Engineer: The target is an RNA-binding protein from a Desulfobacteraceae bacterium: MEAEEMVGRAARALAVHPEALTIREISGKRVSIVELTVSPEDFKTFSNRRKKDAETLRDITAAAAKKLNKILVLEIVGQTQPKWAL

The starting minibinder is: DVATIEIDYADAGKVGPNQFYWRIPVTGTRVRVRVRLPKPRPSVTVELLPSIRGKKLKPGDNILTATVTLNGNVVDIDVEFKTKPDFLTIFIEL

This is the structural model for those sequences.
Amino acid sequence: MEAEEMVGRAARALAVHPEALTIREISGKRVSIVELTVSPEDFKTFSNRRKKDAETLRDITAAAAKKLNKILVLEIVGQTQPKWAL
Amino acid sequence: DVATIEIDYADAGKVGPNQFYWRIPVTGTRVRVRVRLPKPRPSVTVELLPSIRGKKLKPGDNILTATVTLNGNVVDIDVEFKTKPDFLTIFIEL
Repeated sequence: MEAEEMVGRAARALAVHPEALTIREISGKRVSIVELTVSPEDFKTFSNRRKKDAETLRDITAAAAKKLNKILVLEIVGQTQPKWAL
Repeated sequence: DVATIEIDYADAGKVGPNQFYWRIPVTGTRVRVRVRLPKPRPSVTVELLPSIRGKKLKPGDNILTATVTLNGNVVDIDVEFKTKPDFLTIFIEL
């Protein structure tokens, strides 16, 4: 099971807008960057270290890192509002 | 000619107490980066992770050449890519 699959399942379960969520892994030898692109609302939640859902996602990412014997870096990226939505 | 991007540990993301990363946007196929660490080190482990939207890259993919040197607390990186990536993530472990 890949890091992006493990973290992505957790992120979609926690997200307010899972339909807008995308995830990808940028793989290195010992480290992978798990890039999670989310709606603006989910960005406020997941990027706030004091929120329970953000802590849960980071704990799951840490557990995935141990299972895969890799270093995982979780990056939360907010979607910009599309120009046509203004 | 390529200008050197200067970054330091104060701007880094952290995974653990000795594991730093930076994500820089890339504007060409060659990048020079100077990284300042919190203190001099005898050695460091460096990983360079270019990313291209819509592509899954394996370690070492998209890198033509890479030179990484450590002098005291300064890591100099000079990397050339096959194709301009969107970002370069630099990971350093002390």

Analyst: All structures and binding outcomes here are computed predictions, not measurements.

Engineer: What happens on changing binder valine 15 to asparagine, in strand 2?

Analyst: Predicted binding is improved. Val15 rests against the target's Ile71 and Val73. Asn15 gives up Ile71 but keeps Val73 and hydrogen-bonds to the target's Leu72 backbone, which a valine side chain cannot do. Binder Phe91 also reaches Val73. This becomes the working design.

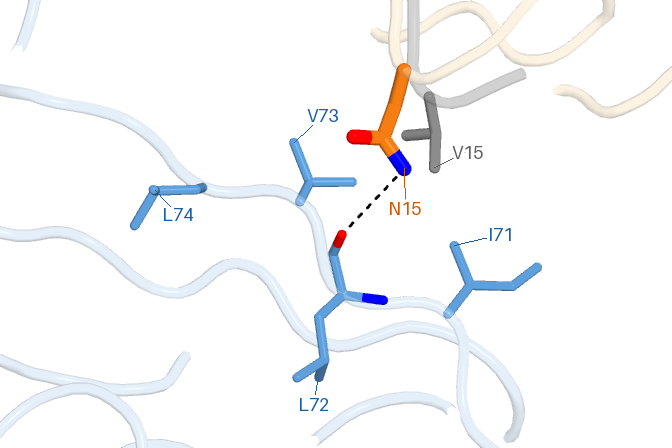
Valine 15 to asparagine near target Ile71, Leu72 and Val73, with the old side chain gray, the new one orange and target residues blue. Here and below, any dashes link polar atoms that lie close in one sampled model; the discussion ignores those that don't recur across predictions.

Engineer: And threonine 4 to aspartate, in a loop, with asparagine 15 to valine?

Analyst: The variant is predicted to bind worse. Neither residue at position 4 holds a steady target contact. Restoring valine removes the bond to the target's Leu72, the likelier cause, so Asn15 stays.

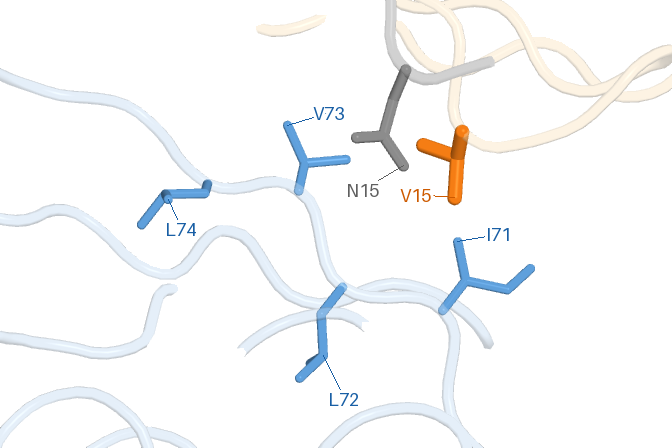
Asparagine 15 to valine near target Ile71, Leu72 and Val73.

Engineer: What about phenylalanine 91 to aspartate, in strand 8?

Analyst: Predicted affinity decreases sharply, and the binder can no longer be placed reliably. Phe91 covers the target's Val31, Ile71 and Val73, and a short, charged side chain probably suits that hydrophobic patch poorly. Phe91 is kept.

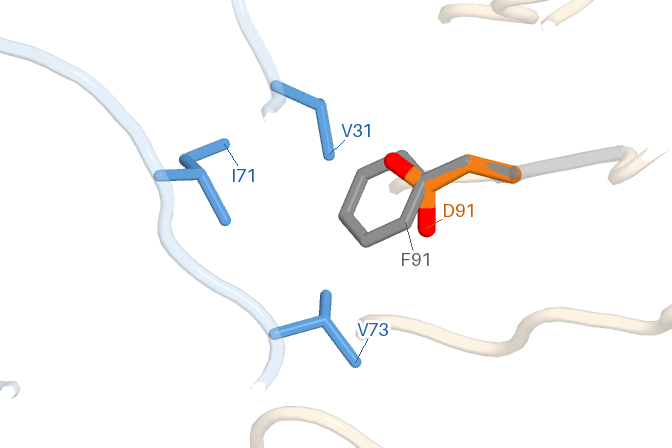
Phenylalanine 91 to aspartate, overlaid on the earlier design's pose, with target Val31, Ile71 and Val73.

Engineer: How does leucine 57 to serine, in a loop, fare?

Analyst: It underperforms in silico and is dropped. Leu57 only grazes the target's Ser27, whereas Ser57 forms backbone hydrogen bonds with both Glu25 and Ser27 there. These added contacts don't explain the decline.

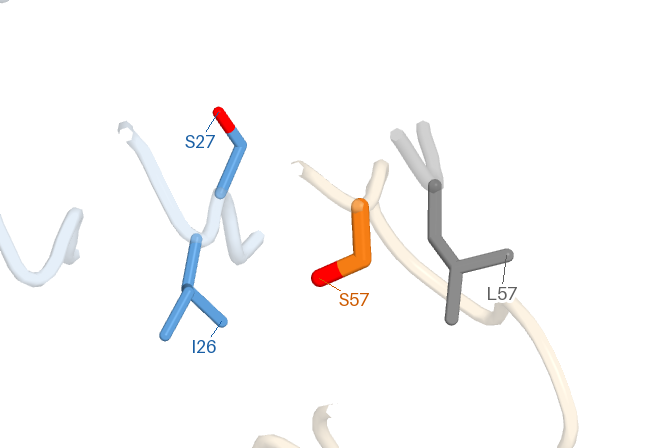
Leucine 57 to serine beside target Ile26 and Ser27.

Engineer: Suppose we change leucine 57 to valine and, in strand 8, threonine 89 to tyrosine?

Analyst: That is predicted to strengthen binding greatly. Val57 meets the target's Ile26 and pairs its backbone with Ser27. Thr89 reaches only the target's Ile33, while the larger Tyr89 spans Ile26, Ile33, Glu35 and Glu75 and hydrogen-bonds to Glu35. A ring with a hydroxyl seems suited to this partly nonpolar, partly acidic surface, though the credit cannot be divided. Both enter the working design.

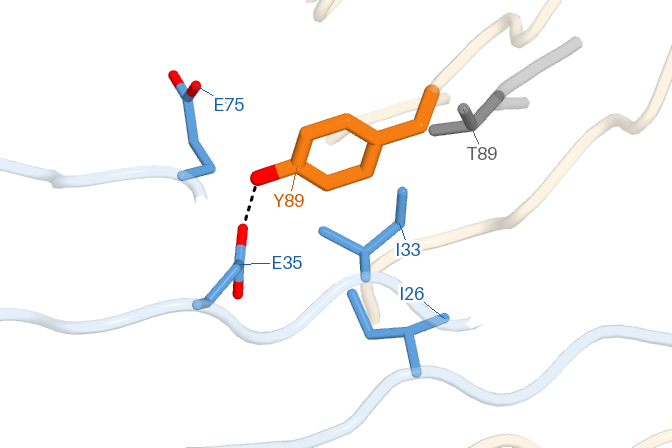
Threonine 89 to tyrosine among target Ile26, Ile33, Glu35 and Glu75.

Engineer: In strand 5, what about glutamate 47 to arginine with serine 51 to glutamine?

Analyst: Predicted binding is greatly reduced, with no dependable model of the complex. Glu47 hydrogen-bonds to the backbone of the target's Lys29 and Arg30, and Ser51 to its Arg24 and Glu35. Arginine brings positive charge to a basic loop, and glutamine may be too long. Either could be responsible, and neither is kept.

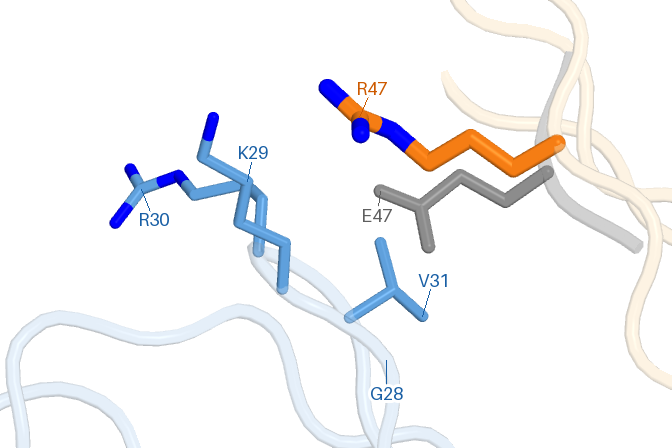
Glutamate 47 to arginine by target Gly28, Lys29, Arg30 and Val31.

Engineer: And lysine 14 to aspartate, in strand 2, with threonine 45 to phenylalanine, in strand 5?

Analyst: Predicted affinity increases. Position 14 keeps its backbone bond to the target's Arg49, where a negative charge may be more welcome. Thr45 hardly reaches the target's Arg30, but Phe45 lies against Arg30 and Val31. Binder Arg23 trades its salt bridge with Glu35 for a bond to Gln81, and binder Tyr21 bonds to Trp84, both new partners lying in the target's C-terminal tail. The pair joins the working design, with neither tested alone.

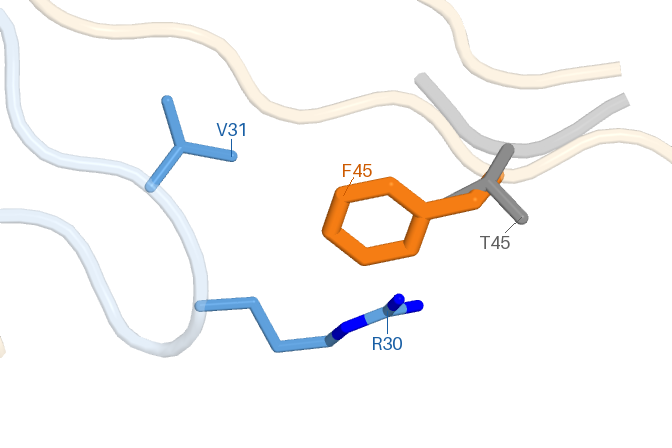
Threonine 45 to phenylalanine beside target Arg30 and Val31.

Engineer: What comes of leucine 49 to tyrosine with serine 51 to valine, both in strand 5?

Analyst: The variant is predicted to bind much worse and is set aside. Tyr49 keeps leucine's contacts with the target's Ile26, Val31 and Ile33, adding Gly28 and a bond to the Val31 backbone. However, Val51 lacks serine's bond to the target's Arg24, and bonds to the tail's Lys83 and Trp84 disappear. Those losses may outweigh the gains.

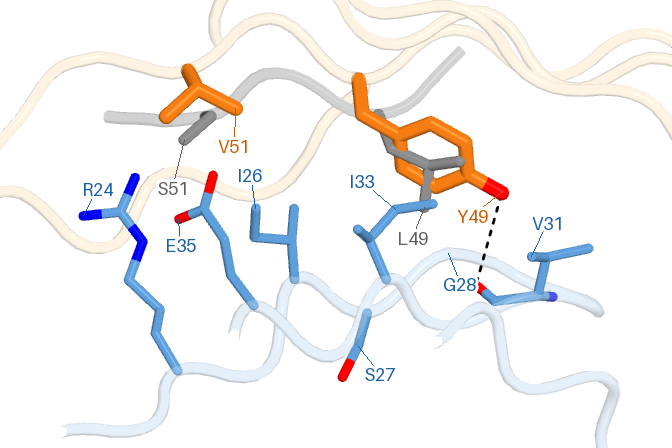
Leucine 49 to tyrosine and serine 51 to valine near target Arg24, Ile26, Val31 and Ile33.

Engineer: How about lysine 55 to asparagine, in a loop?

Analyst: It is predicted to weaken binding, so Lys55 stays. The backbone bond from position 55 to the target's Arg24 fades to a glancing contact, and binder Val57 leaves the target's Ile26, suggesting a shifted binder loop. Bonds to the tail's Gln81 and Trp84 also go.

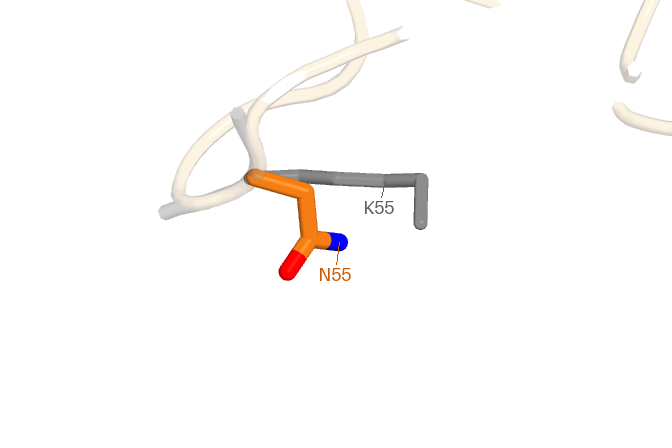
Close-up of lysine 55 to asparagine.

Engineer: And glutamine 19 to glutamate, in strand 3, with serine 51 to proline?

Analyst: This pair underperforms badly in silico and is discarded. Position 19 merely brushes the target's Ile71 either way. Pro51 touches the target's Ile26 but loses the Arg24 bond, and proline may distort the strand. Bonds to the target's Arg49, Lys83 and Trp84 are lost too.

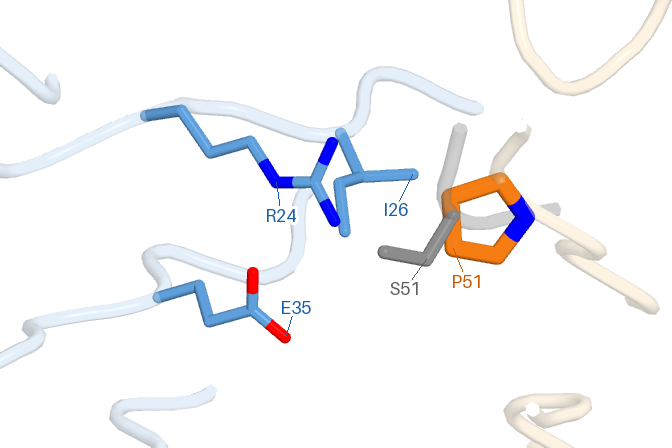
Serine 51 to proline near target Arg24, Ile26 and Glu35.

Engineer: What about lysine 55 to alanine with tyrosine 89 to phenylalanine?

Analyst: Predicted affinity decreases steeply, and neither is retained. Ala55 preserves the backbone bond to the target's Arg24. Phe89 keeps the target's Ile26 and Ile33 but loses Glu35 and Glu75, and bonds to the tail break as well. The missing hydroxyl is the likelier cause.

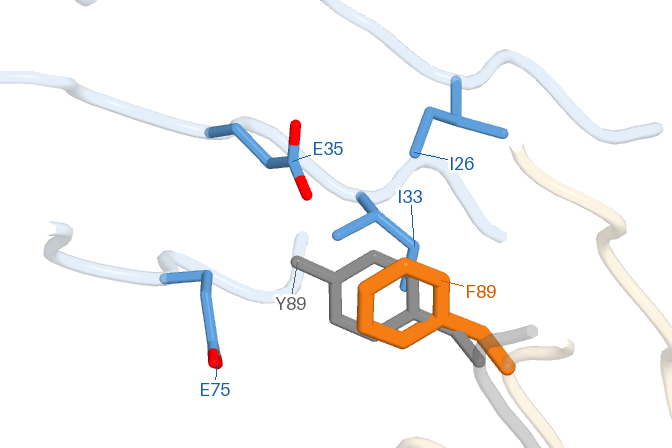
Tyrosine 89 to phenylalanine among target Ile26, Ile33, Glu35 and Glu75.

Engineer: Suppose we change alanine 10 to glycine, in a loop, and glutamate 93 to lysine, in strand 8?

Analyst: Predicted binding is reduced. Flexible Gly10 loses alanine's backbone bond to the target's Lys83. Lys93 cannot replace glutamate's salt bridge with the target's Arg30 and only skims Ile71. Either loss could matter, and the working design stands.

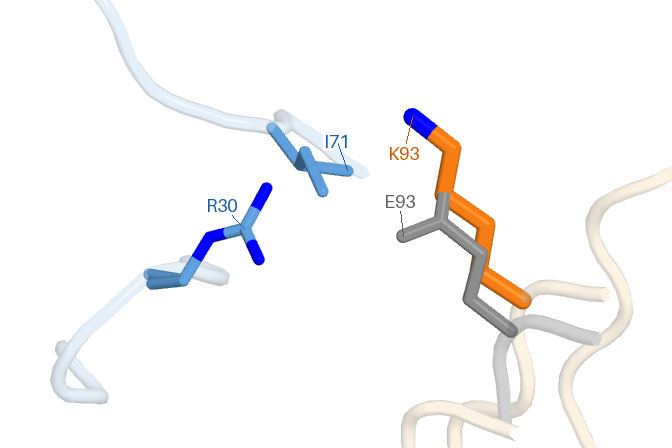
Glutamate 93 to lysine near target Arg30 and Ile71.

Engineer: And lysine 56 to glycine, in a loop?

Analyst: Predicted binding is essentially unchanged. The salt bridge to the target's Glu4 disappears, as does binder Val57's contact with the target's Ile26, so both seem dispensable here. With nothing gained, Lys56 stays.

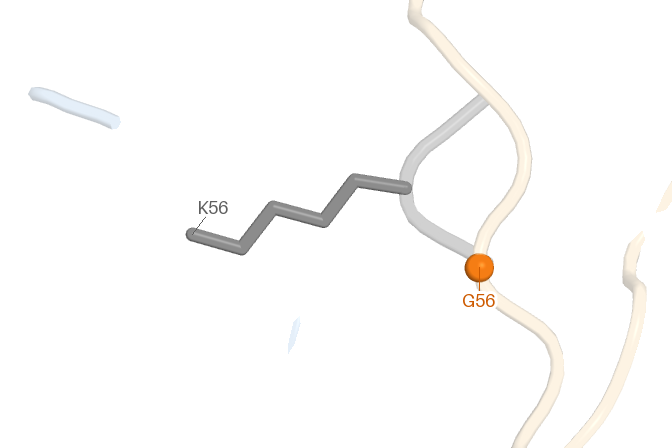
Lysine 56 to glycine, with the old binder overlaid on the new pose.

Engineer: How does lysine 58 to tyrosine, in that loop, fare with tyrosine 89 to leucine?

Analyst: The combination is predicted to weaken binding severely and is not adopted. Tyr58 settles against the target's Ser27, which lysine scarcely reaches. But Leu89 retains only the target's Ile26 and Ile33, again leaving the glutamates without their tyrosine partner. Bonds to the target's Arg49 and tail also vanish.

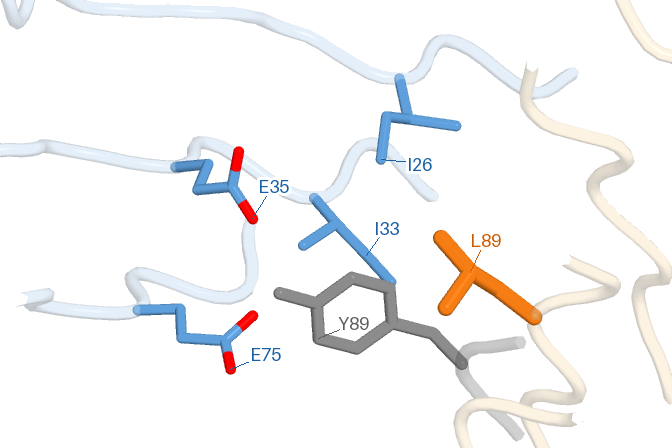
Tyrosine 89 to leucine among target Ile26, Ile33, Glu35 and Glu75.

Engineer: What about tryptophan 22 to phenylalanine, in strand 3, with serine 51 to alanine?

Analyst: The variant is predicted to bind worse, so both are dropped. The smaller Phe22 loses tryptophan's contact with the target's Trp84, and bonds to the tail go too. Ala51 touches the target's Ile26 but has no hydroxyl for Arg24. Both substitutions plausibly contribute.

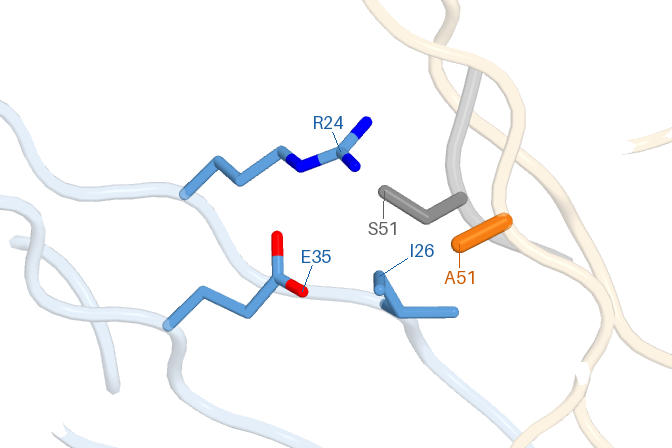
Serine 51 to alanine near target Arg24, Ile26 and Glu35.

Engineer: And tyrosine 21 to methionine, in strand 3, with lysine 56 to asparagine?

Analyst: Predicted binding is greatly reduced, and the working design stays. Tyr21 rests on the target's Val73 and hydrogen-bonds to Glu75 and Trp84, whereas Met21 offers only nonpolar contact with Ile33 and Val73. Asn56 bonds to the target's Glu4 and Glu25 backbone and touches Arg24. Since position 56 tolerates glycine, losing the tyrosine probably matters more.

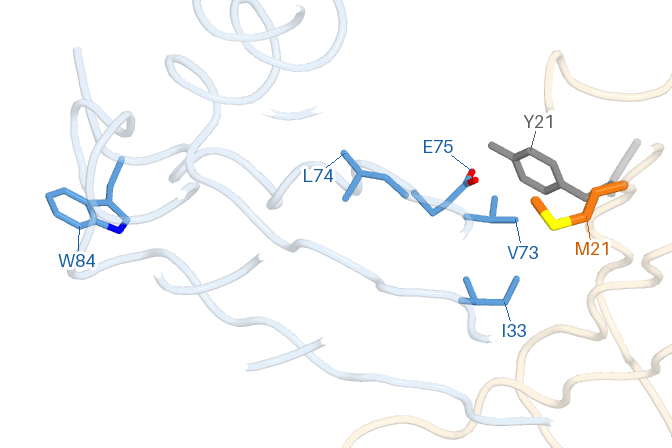
Tyrosine 21 to methionine near target Ile33, Val73, Glu75 and Trp84.

Engineer: What follows from arginine 23 to histidine, in strand 3, with phenylalanine 91 to tyrosine?

Analyst: Predicted affinity decreases markedly, and neither is kept. Arg23 bonds to the target's Gln81 and pairs its backbone with Trp84 and Leu86, while His23 bonds to Glu75 instead. Tyr91 keeps the target's Val31 but loses Ile71 and Val73, perhaps because that patch disfavors polar groups. The two effects cannot be separated.

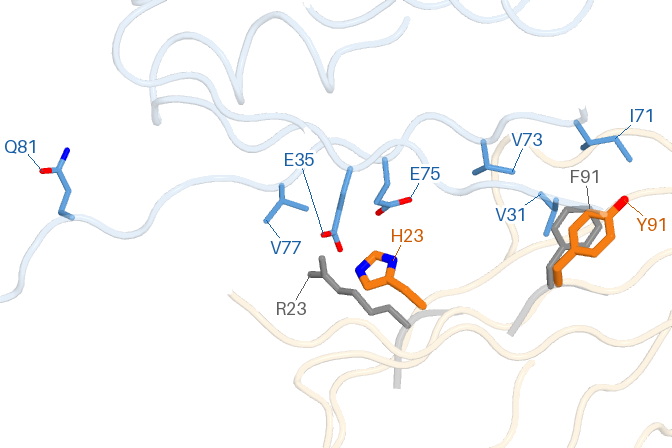
Arginine 23 to histidine and phenylalanine 91 to tyrosine near target Val31, Ile71, Val73, Glu75 and Gln81.

Engineer: And phenylalanine 45 to histidine with tyrosine 89 to phenylalanine?

Analyst: This variant underperforms by a wide margin in silico and is set aside. The more polar His45 keeps the target's Arg30 but loses Val31. Phe89 touches the target's Ile26, Ile33 and Glu75 but cannot bond to Glu35, and bonds to the tail are lost. Tyrosine's hydroxyl again looks important, though it is never removed alone.

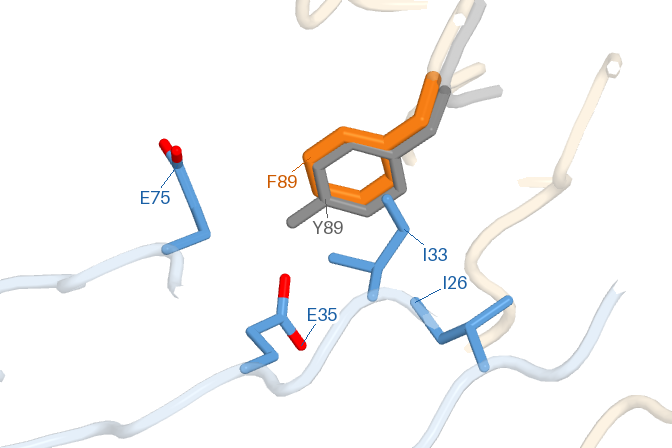
Tyrosine 89 to phenylalanine beside target Ile26, Ile33, Glu35 and Glu75.

Engineer: Which design is best overall?

Analyst: The working design with Asp14, Asn15, Phe45, Val57 and Tyr89. It is predicted to bind far better than the start, with a confidently modelled interface: DVATIEIDYADAGDNGPNQFYWRIPVTGTRVRVRVRLPKPRPSVFVELLPSIRGKKVKPGDNILTATVTLNGNVVDIDVEFKTKPDFLYIFIEL

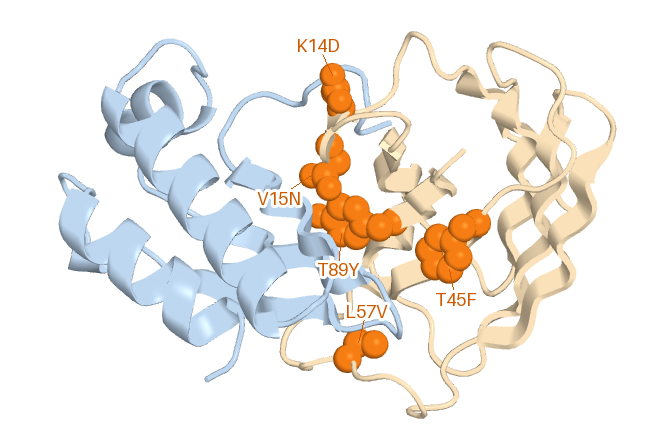
The final complex, with the target pale blue, the binder pale orange and side chains that differ from the start as orange spheres.

Engineer: What does this target want from a binder?

Analyst: The predictions favor covering its hydrophobic strand surface, formed by Ile26, Val31, Ile33, Ile71 and Val73, with nonpolar side chains such as binder Phe45, Leu49 and Phe91. At the edges they favor hydrogen-bonding groups: binder Asn15 for the Leu72 backbone, Tyr89 for Glu35, Tyr21 for Glu75 and a small Ser51 for Arg24. Binder Glu47 and Glu93 suit the target's basic Lys29–Arg30 loop. Binder Ala10, Asp11 and residues 21 to 25 hold the target's tail, whose contacts loosen in many variants with poorer predicted binding.

The predictions argue against polar groups at binder position 91, positive charge at 47 or 93, serine at 57, asparagine at 55, and losing the hydroxyls at 21, 51 and 89, although much of that evidence comes from paired substitutions. Extra contacts alone do not ensure better predicted binding.